The target is an HTH hxlR-type domain-containing protein from unclassified Theionarchaea.

Target sequence: MPKIKRELEYRFLYTLGLKGTIRILKFLKKHGKGQYKDLLELDLIVSTLNDRVRTLIKMGLISHNITLIEKREEWYTLTKKGKKVLNLVLKLEKVIKEQ

Starting minibinder sequence: SPNFSPEQRQFVKALRADVEGAFFNLEYAVDAHEYRKGRPNREGQRLIAEKHAEAMRTYSLAAAGRMPLPEAKRQVDRILDETFDRVMAILAAS

The two are predicted to dock like this:
């Protein structure tokens, strides 16, 4: 697919609409947390998952948690901001789909 | 591709996820450290790239049916544990 190279009026809406973004947020809301391997099960290739996770962390919508003691444990959670954003996205979807 | 059972296919998939997830975490840690220090950490970057390629070679042998899956898991785990320790040491020293 051709890449969009023109300036977007609302870059954040484009970013939230990228494949996998809302899917990851919904997963973390439903399960409370997830490991990288769990997020790979959301039908995303590695490069896409990595990009989405980096973007979501940069936007402050998810937290990346790593323990440094004895064991390489990692997991992702929604931030307070991430929960608010997801709720707003779901409200927007509901309004757009009203007849 | 080898004629893997469904269980073996899931094992191979999980092995790749272990490699990609671990190196994503290490890259993130180095990126965060570079941001805090205001400079690149070339030693950390080079080590991660080297070890990622090493782990992917082990994974590739397993996925091709050229290495027993439990052996591949043990080798990957050893690579990941060593890399984690060495990256943390590099970041602590810089």
């Amino acid at each position: 697919m051709p890449k969009i190279k023109r300036e977007l009026e609302y870059r954040f809406l484009y970013t939230l609409g990228l494949k996998g973004t809302i899917r990851i947020l919904k997963f973390l809301k439903k399960h409370g947390k997830g490991q990288y391997k769990d997020l790979l099960e959301l039908d995303l290739i590695v490069s896409t998952l990595n990009d989405r996770v980096r973007t979501l962390i940069k936007m402050g919508l998810i937290s990346h948690n790593i323990t440094l003691i004895e064991k390489r444990e990692e997991w992702y959670t929604l931030t307070k901001k991430g929960k608010k954003v997801l709720n707003l996205v779901l409200k927007l979807e509901k309004v757009i789909k009203e007849q | 591709s080898p004629n893997f059972s469904p269980e073996q296919r899931q094992f191979v998939k999980a092995l790749r996820a272990d490699v990609e997830g671990a190196f994503f975490n290490l890259e993130y840690a180095v990126d965060a450290h570079e941001y805090r220090k205001g400079r690149p950490n070339r030693e950390g970057q080079r080590l991660i790239a080297e070890k990622h390629a090493e782990a992917m070679r082990t994974y590739s042998l397993a996925a091709a049916g050229r290495m027993p899956l439990p052996e591949a898991k043990r080798q990957v785990d050893r690579i990941l544990d060593e890399t984690f320790d060495r990256v943390m040491a590099i970041l602590a020293a810089s």

All structures and outcomes here are computed predictions, untested by experiment.

## Mutant 1: N25Y

Q: The binder's Asn25, in helix 1, hydrogen-bonds to target His64 and touches Glu74. How does N25Y bind compared with the starting design, the first parent?

A: It is predicted to bind far more weakly, and the parent stays. No reliable bound arrangement emerges. Tyrosine may be too bulky here and unable to reproduce the small amide's hydrogen bonding.

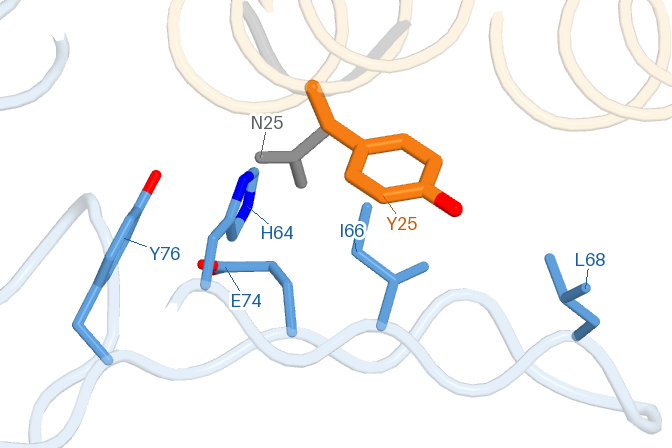
N25Y is laid onto the parent's pose, with the old side chain gray, the new one orange and target residues, including His64, Glu74 and Tyr76, blue. These views use one predicted model apiece and draw its polar contacts as dashes; the text follows the consensus of the predictions, so the two can differ.

## Mutant 2: A29R

Q: The binder's Ala29, in helix 1, has no steady target contact. What happens to binding with A29R?

A: Predicted binding improves, and this becomes the parent. Arg29 reaches Ile66 on a target strand, probably covering surface that alanine is too short to reach. In binder helix 3, Phe84 also meets target Lys71, with which Asp85 forms a salt bridge.

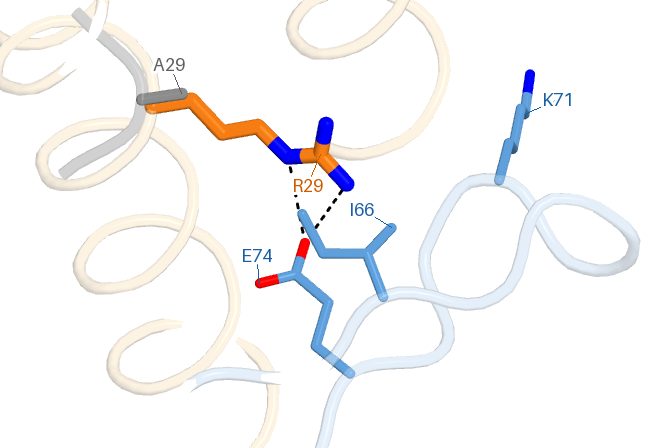
A29R is shown with target Ile66, Lys71 and Glu74.

## Mutant 3: Y28L

Q: The binder's Tyr28, in helix 1, rests against target Ile57 and His64. Does Y28L strengthen or weaken the complex?

A: It greatly strengthens the modelled complex and is carried forward. Leu28 keeps both contacts and adds target Tyr76, suggesting that a compact nonpolar side chain fits better than a large ring. Binder Phe84 now meets target Ile66 and Leu68, while both contacts with Lys71 disappear.

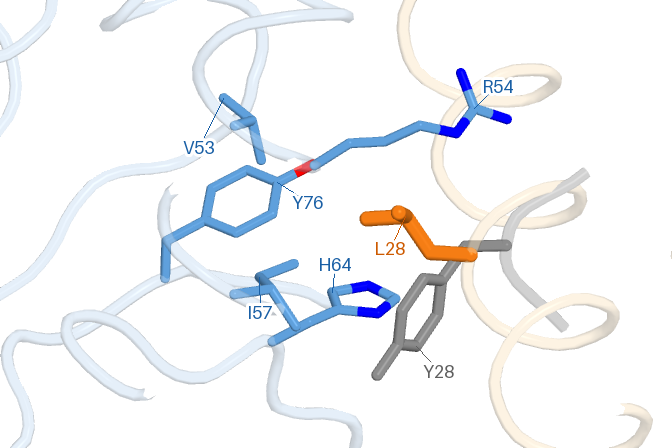
Y28L is shown with target Ile57, His64 and Tyr76.

## Mutant 4: Y35E

Q: The binder's Tyr35, in helix 1, makes no lasting target contact. Would Y35E make binding worse or better?

A: Neither: the prediction is about the same, and the parent stays. Glu35 also finds no steady partner, which probably explains why the charge is tolerated.

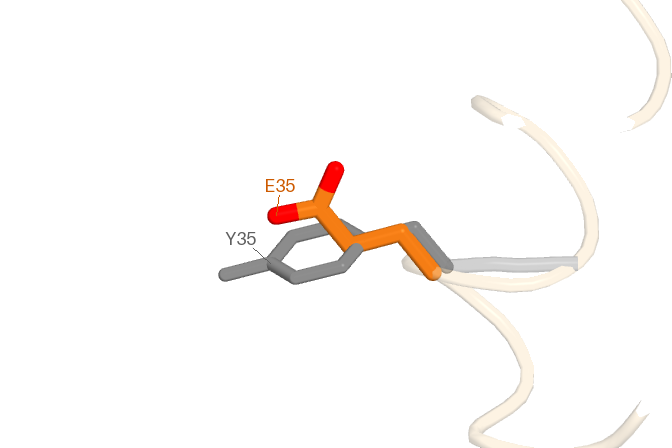
Y35E is shown with no target residue near enough to draw.

## Mutant 5: N25V

Q: In this parent, Asn25 hydrogen-bonds to target His64 and Tyr76 and touches Glu74. Is binding weaker or stronger with N25V?

A: Far weaker, by prediction, so the parent stays. Val25 touches target His64 and Glu74 without either hydrogen bond, and binder Phe84 loses target Ile66 and Leu68. Since both valine and tyrosine fare badly, the site seems to need asparagine's combination of small size and polarity.

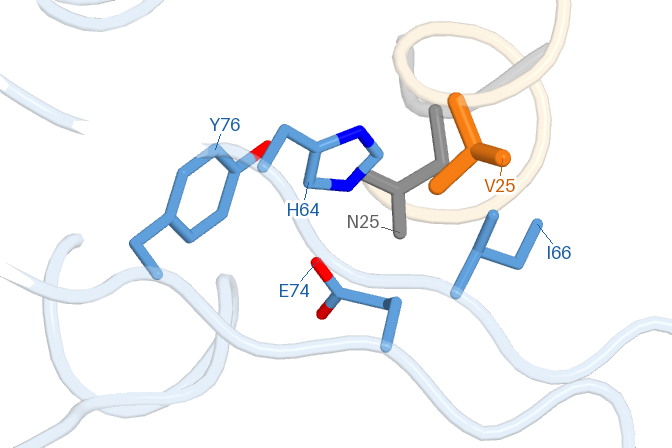
N25V is shown with target His64, Glu74 and Tyr76.

## Mutant 6: R29E/F84Q

Q: The parent's Arg29 contacts target His64 and Ile66, and its Phe84 lies against target Ile66, Leu68 and Arg72. How does R29E/F84Q bind by comparison?

A: It is predicted to bind far more weakly and is dropped. Glu29 only grazes target Ile66, and Gln84 retains only Leu68. Poorer coverage of this nonpolar patch is a likely cause, but the two substitutions' effects cannot be separated.

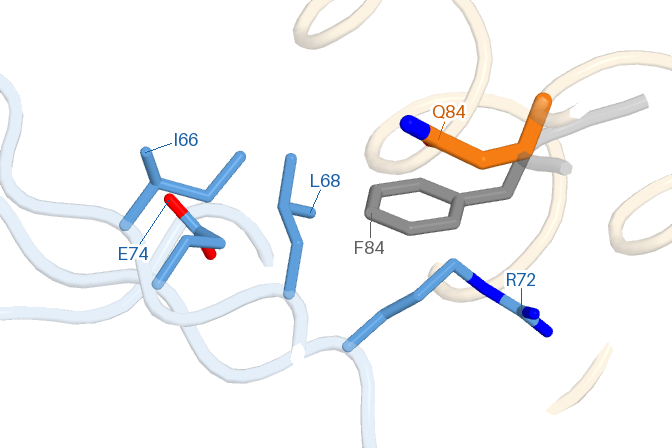
F84Q is shown with target Ile66, Leu68 and Arg72.

## Mutant 7: R66E

Q: The binder's Arg66 sits in a loop with no steady target contact. What happens to binding with R66E?

A: Binding is expected to stay about level, and the parent is kept. Glu66 does not engage the target either, so the charge reversal is probably too remote to matter.

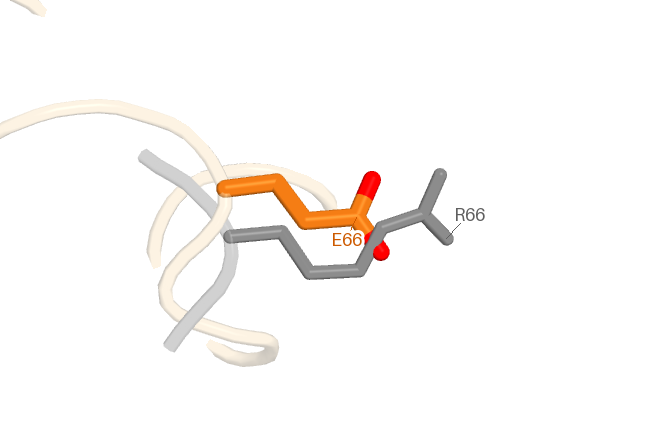
R66E is shown with no target residue close enough to include.

## Mutant 8: Y35E/L80A

Q: The binder's Tyr35 has no steady partner, and its Leu80, in helix 3, just brushes target Arg72. Does Y35E/L80A strengthen or weaken the complex?

A: It strengthens the predicted complex, and both substitutions enter the parent. Glu35 remains unengaged, and Ala80 still only brushes Arg72. Y35E alone changes little, which points to L80A or the combination, but the contacts do not explain the gain.

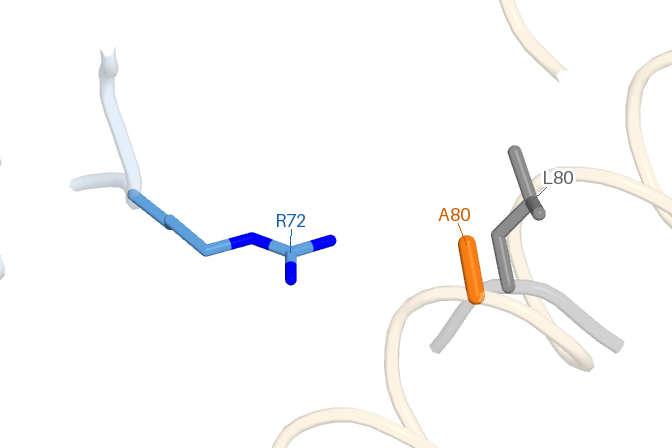
L80A is shown with target Arg72.

## Mutant 9: E20F

Q: The binder's Glu20, in helix 1, lies against target Tyr36 and Val46. Would E20F make binding worse or better?

A: Neither, as computed binding is about the same, and Glu20 stays. Phe20 touches the same pair, suggesting that glutamate's carbon chain already supplies the useful contact.

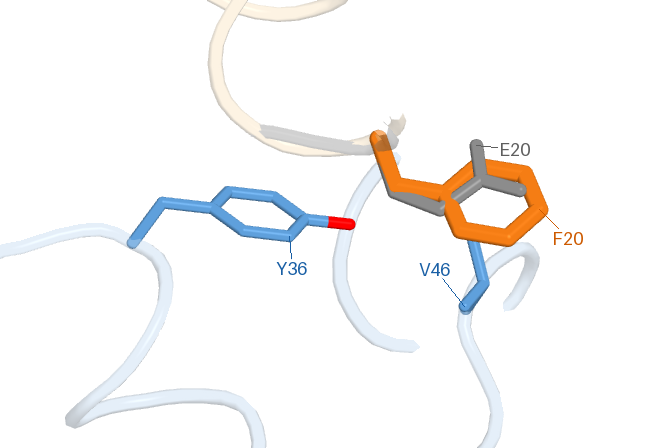
E20F is shown with target Tyr36 and Val46.

## Mutant 10: A17L

Q: The binder's Ala17, in helix 1, sits against target Lys37. Is binding weaker or stronger with A17L?

A: Weaker in the prediction, so Ala17 stays. Leu17 meets target Leu40 instead, and the salt bridge from binder Lys13 to target Glu41 is lost. The larger side chain may nudge this end of the helix out of place.

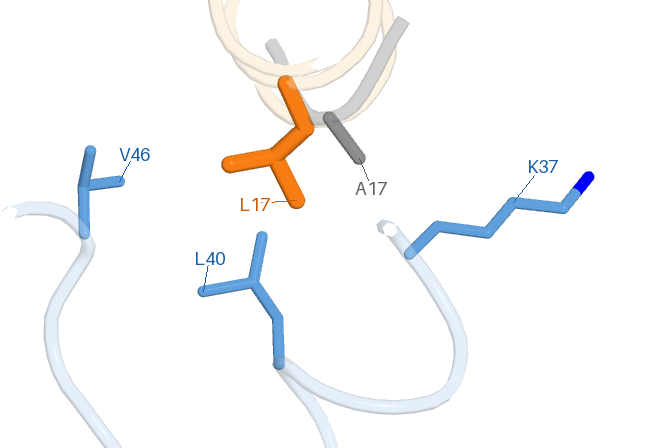
A17L is shown with target Lys37, Leu40 and Val46.

## Mutant 11: D31E

Q: The binder's Asp31, in helix 1, forms a salt bridge with target Arg54. How does D31E bind compared with the parent?

A: It is predicted to bind much as the parent does and is not adopted. Glu31 keeps the bridge and also lies against Arg54. The charge probably matters more than the length.

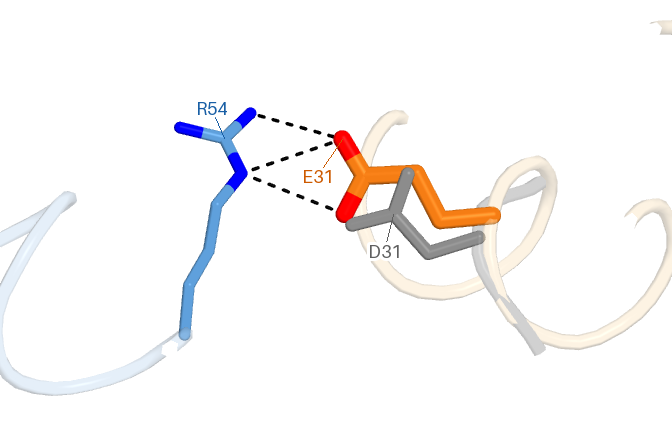
D31E is shown with target Arg54.

## Mutant 12: F24Y/L28D

Q: In binder helix 1, Phe24 contacts target Tyr36, Asn50 and Val53, while Leu28 contacts target Ile57, His64 and Tyr76. What happens to binding with F24Y/L28D?

A: Predicted binding deteriorates sharply, and the parent stays. The mutant cannot be placed reliably on the target. Burying a hydroxyl and a charge on this largely nonpolar surface is probably costly, though neither substitution is tested alone.

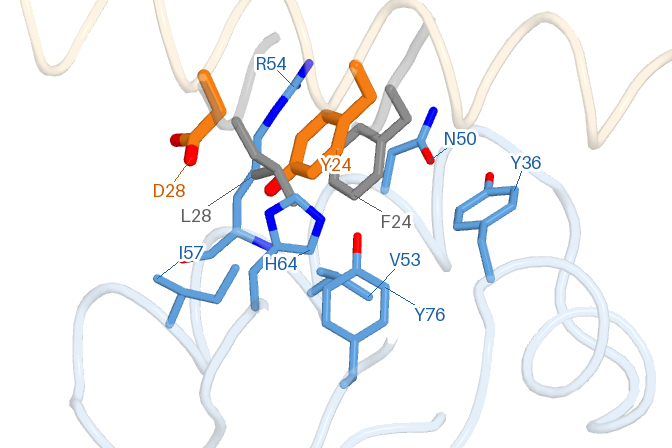
F24Y/L28D is shown with target Tyr36, Asn50, Val53, Ile57, His64 and Tyr76.

## Mutant 13: R29M

Q: The binder's Arg29 lies against target His64 and Ile66. Does R29M strengthen or weaken the complex?

A: It weakens the modelled complex, so Arg29 stays. Met29 keeps Ile66 but loses His64. Nonpolar contact alone seems insufficient, and arginine's reach or positive charge may supply the difference.

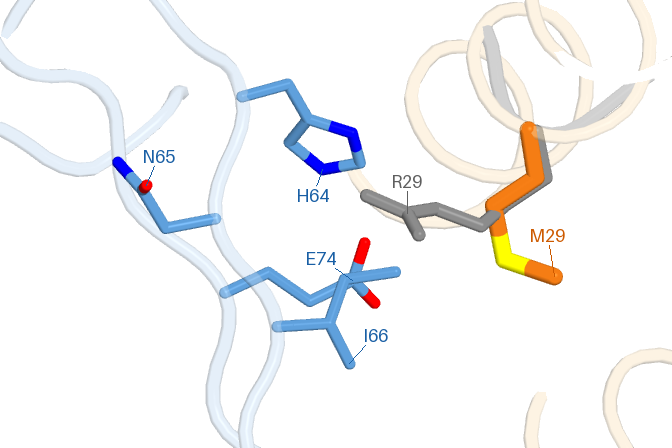
R29M is shown with target His64, Ile66 and Glu74.

## Mutant 14: G21A/R29I

Q: The binder's Gly21, in helix 1, grazes target Tyr36, and its Arg29 contacts target His64 and Ile66. Would G21A/R29I make binding worse or better?

A: Worse, by prediction, and neither is kept. Ala21 meets target Tyr36 and Lys37, and binder Asp18 gains a salt bridge to Lys37. However, Ile29 retains only Ile66, and binder Asn25 no longer nestles against target His64. Reduced contact with His64 may outweigh the gains, echoing R29M, but either substitution could be responsible.

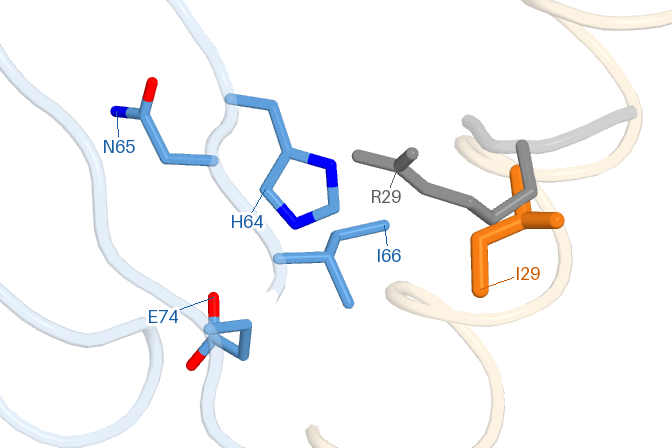
R29I is shown with target His64, Ile66 and Glu74.

## Mutant 15: G21V/F84Y

Q: The binder's Gly21 lightly touches target Tyr36, and its Phe84 contacts target Ile66, Leu68 and Arg72. Is binding weaker or stronger with G21V/F84Y?

A: Far weaker, as computed, and the parent stays. Val21 meets target Tyr36 and Glu74, but Tyr84 has no steady contact. Binder Asn25 loses target Glu74 and its hydrogen bond to Tyr76, and binder Arg29 loses Ile66. Bulk at position 21 may shift the helix, the added hydroxyl may dislodge the ring at 84, or both.

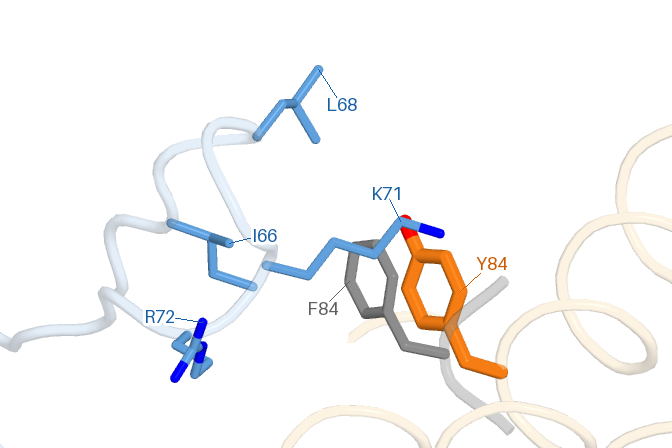
F84Y is shown with target Ile66, Leu68 and Arg72.

## Mutant 16: A17R/F24L

Q: The binder's Ala17 touches target Lys37, and its Phe24 touches target Tyr36, Asn50 and Val53. How does A17R/F24L bind compared with the parent?

A: It is expected to bind far more weakly and is dropped. Leu24 keeps those partners and adds target Arg54. Arg17 moves to target Leu40, and binder Lys13 loses its bridge to target Glu41. The resemblance to A17L suggests crowding at position 17, although losing the ring at 24 may also contribute.

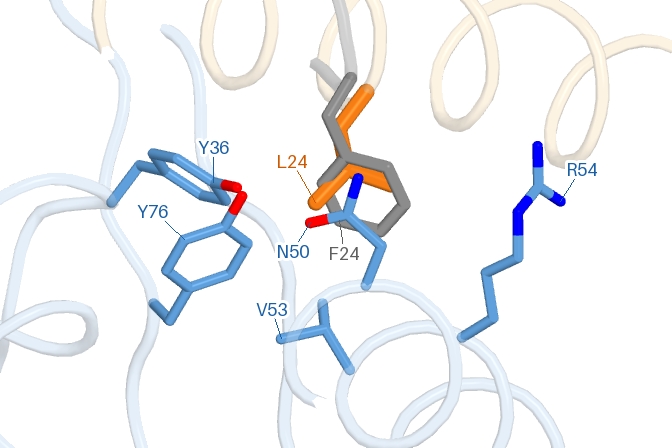
F24L is shown with target Tyr36, Asn50, Val53 and Arg54.

## Mutant 17: G21K/F84N

Q: The binder's Gly21 skims target Tyr36, and its Phe84 rests on target Ile66, Leu68 and Arg72. What happens to binding with G21K/F84N?

A: Predicted binding deteriorates greatly, and the parent stays. Lys21 reaches target Tyr36 and Glu74, while Asn84 finds no steady partner. Binder Asn25 and Arg29 lose the same contacts as in G21V/F84Y. Crowding at 21 and loss of the nonpolar anchor at 84 are both plausible, and cannot be told apart here.

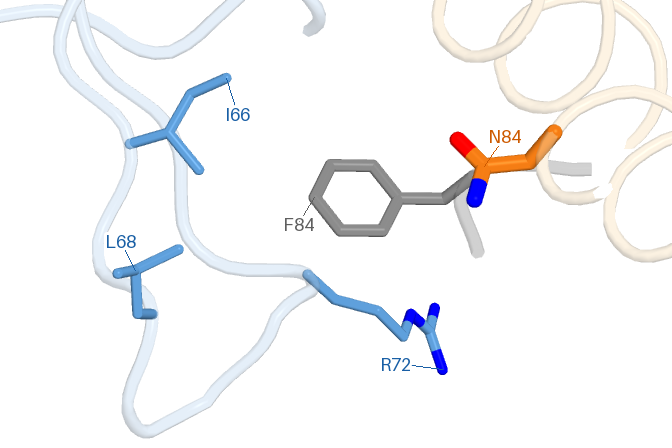
F84N is shown with target Ile66, Leu68 and Arg72.

## The best design and what the target favors

The best design is mutant 8, which carries Y28L/A29R/Y35E/L80A relative to the start. It is predicted to bind far better than the starting design, with a confidently modelled interface.

Final sequence: SPNFSPEQRQFVKALRADVEGAFFNLELRVDAHEERKGRPNREGQRLIAEKHAEAMRTYSLAAAGRMPLPEAKRQVDRIADETFDRVMAILAAS

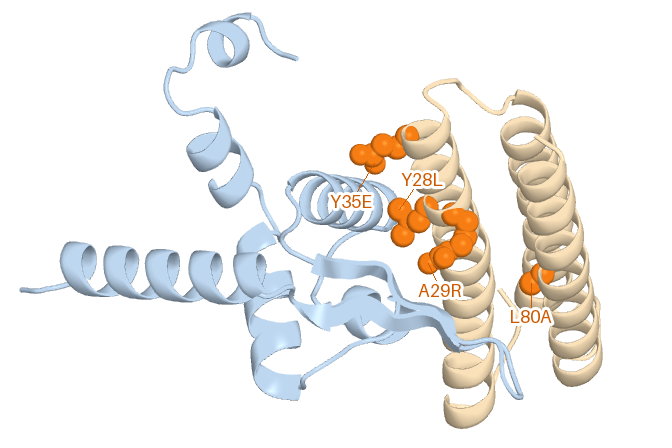
The whole final complex is shown with the target pale blue, the binder pale orange and the side chains of Y28L/A29R/Y35E/L80A as orange spheres.

The predictions favor an interface carried mainly by binder helix 1. The clearest preferences are a compact nonpolar leucine at 28 against target Ile57, His64 and Tyr76, an asparagine at 25 hydrogen-bonding to target His64 and Tyr76, and a long arginine at 29 reaching target His64 and Ile66. They also favor keeping binder Phe24 against target Tyr36, Asn50 and Val53, and Phe84 of helix 3 against target Ile66, Leu68 and Arg72, though that evidence comes only from paired substitutions.

Around this core, modelled salt bridges join binder Lys13 to target Glu41, binder Glu27 and Asp31 to target Arg54, and binder Asp81 to target Arg72. Binder positions 20, 31, 35 and 66 tolerate the substitutions tried, and alanine appears to suit 80.

The predictions argue against replacing the binder's Asn25, shortening its Arg29 or putting a bulky residue at 17. Less certainly, they also disfavor enlarging Gly21 and adding polarity at 24, 28 or 84.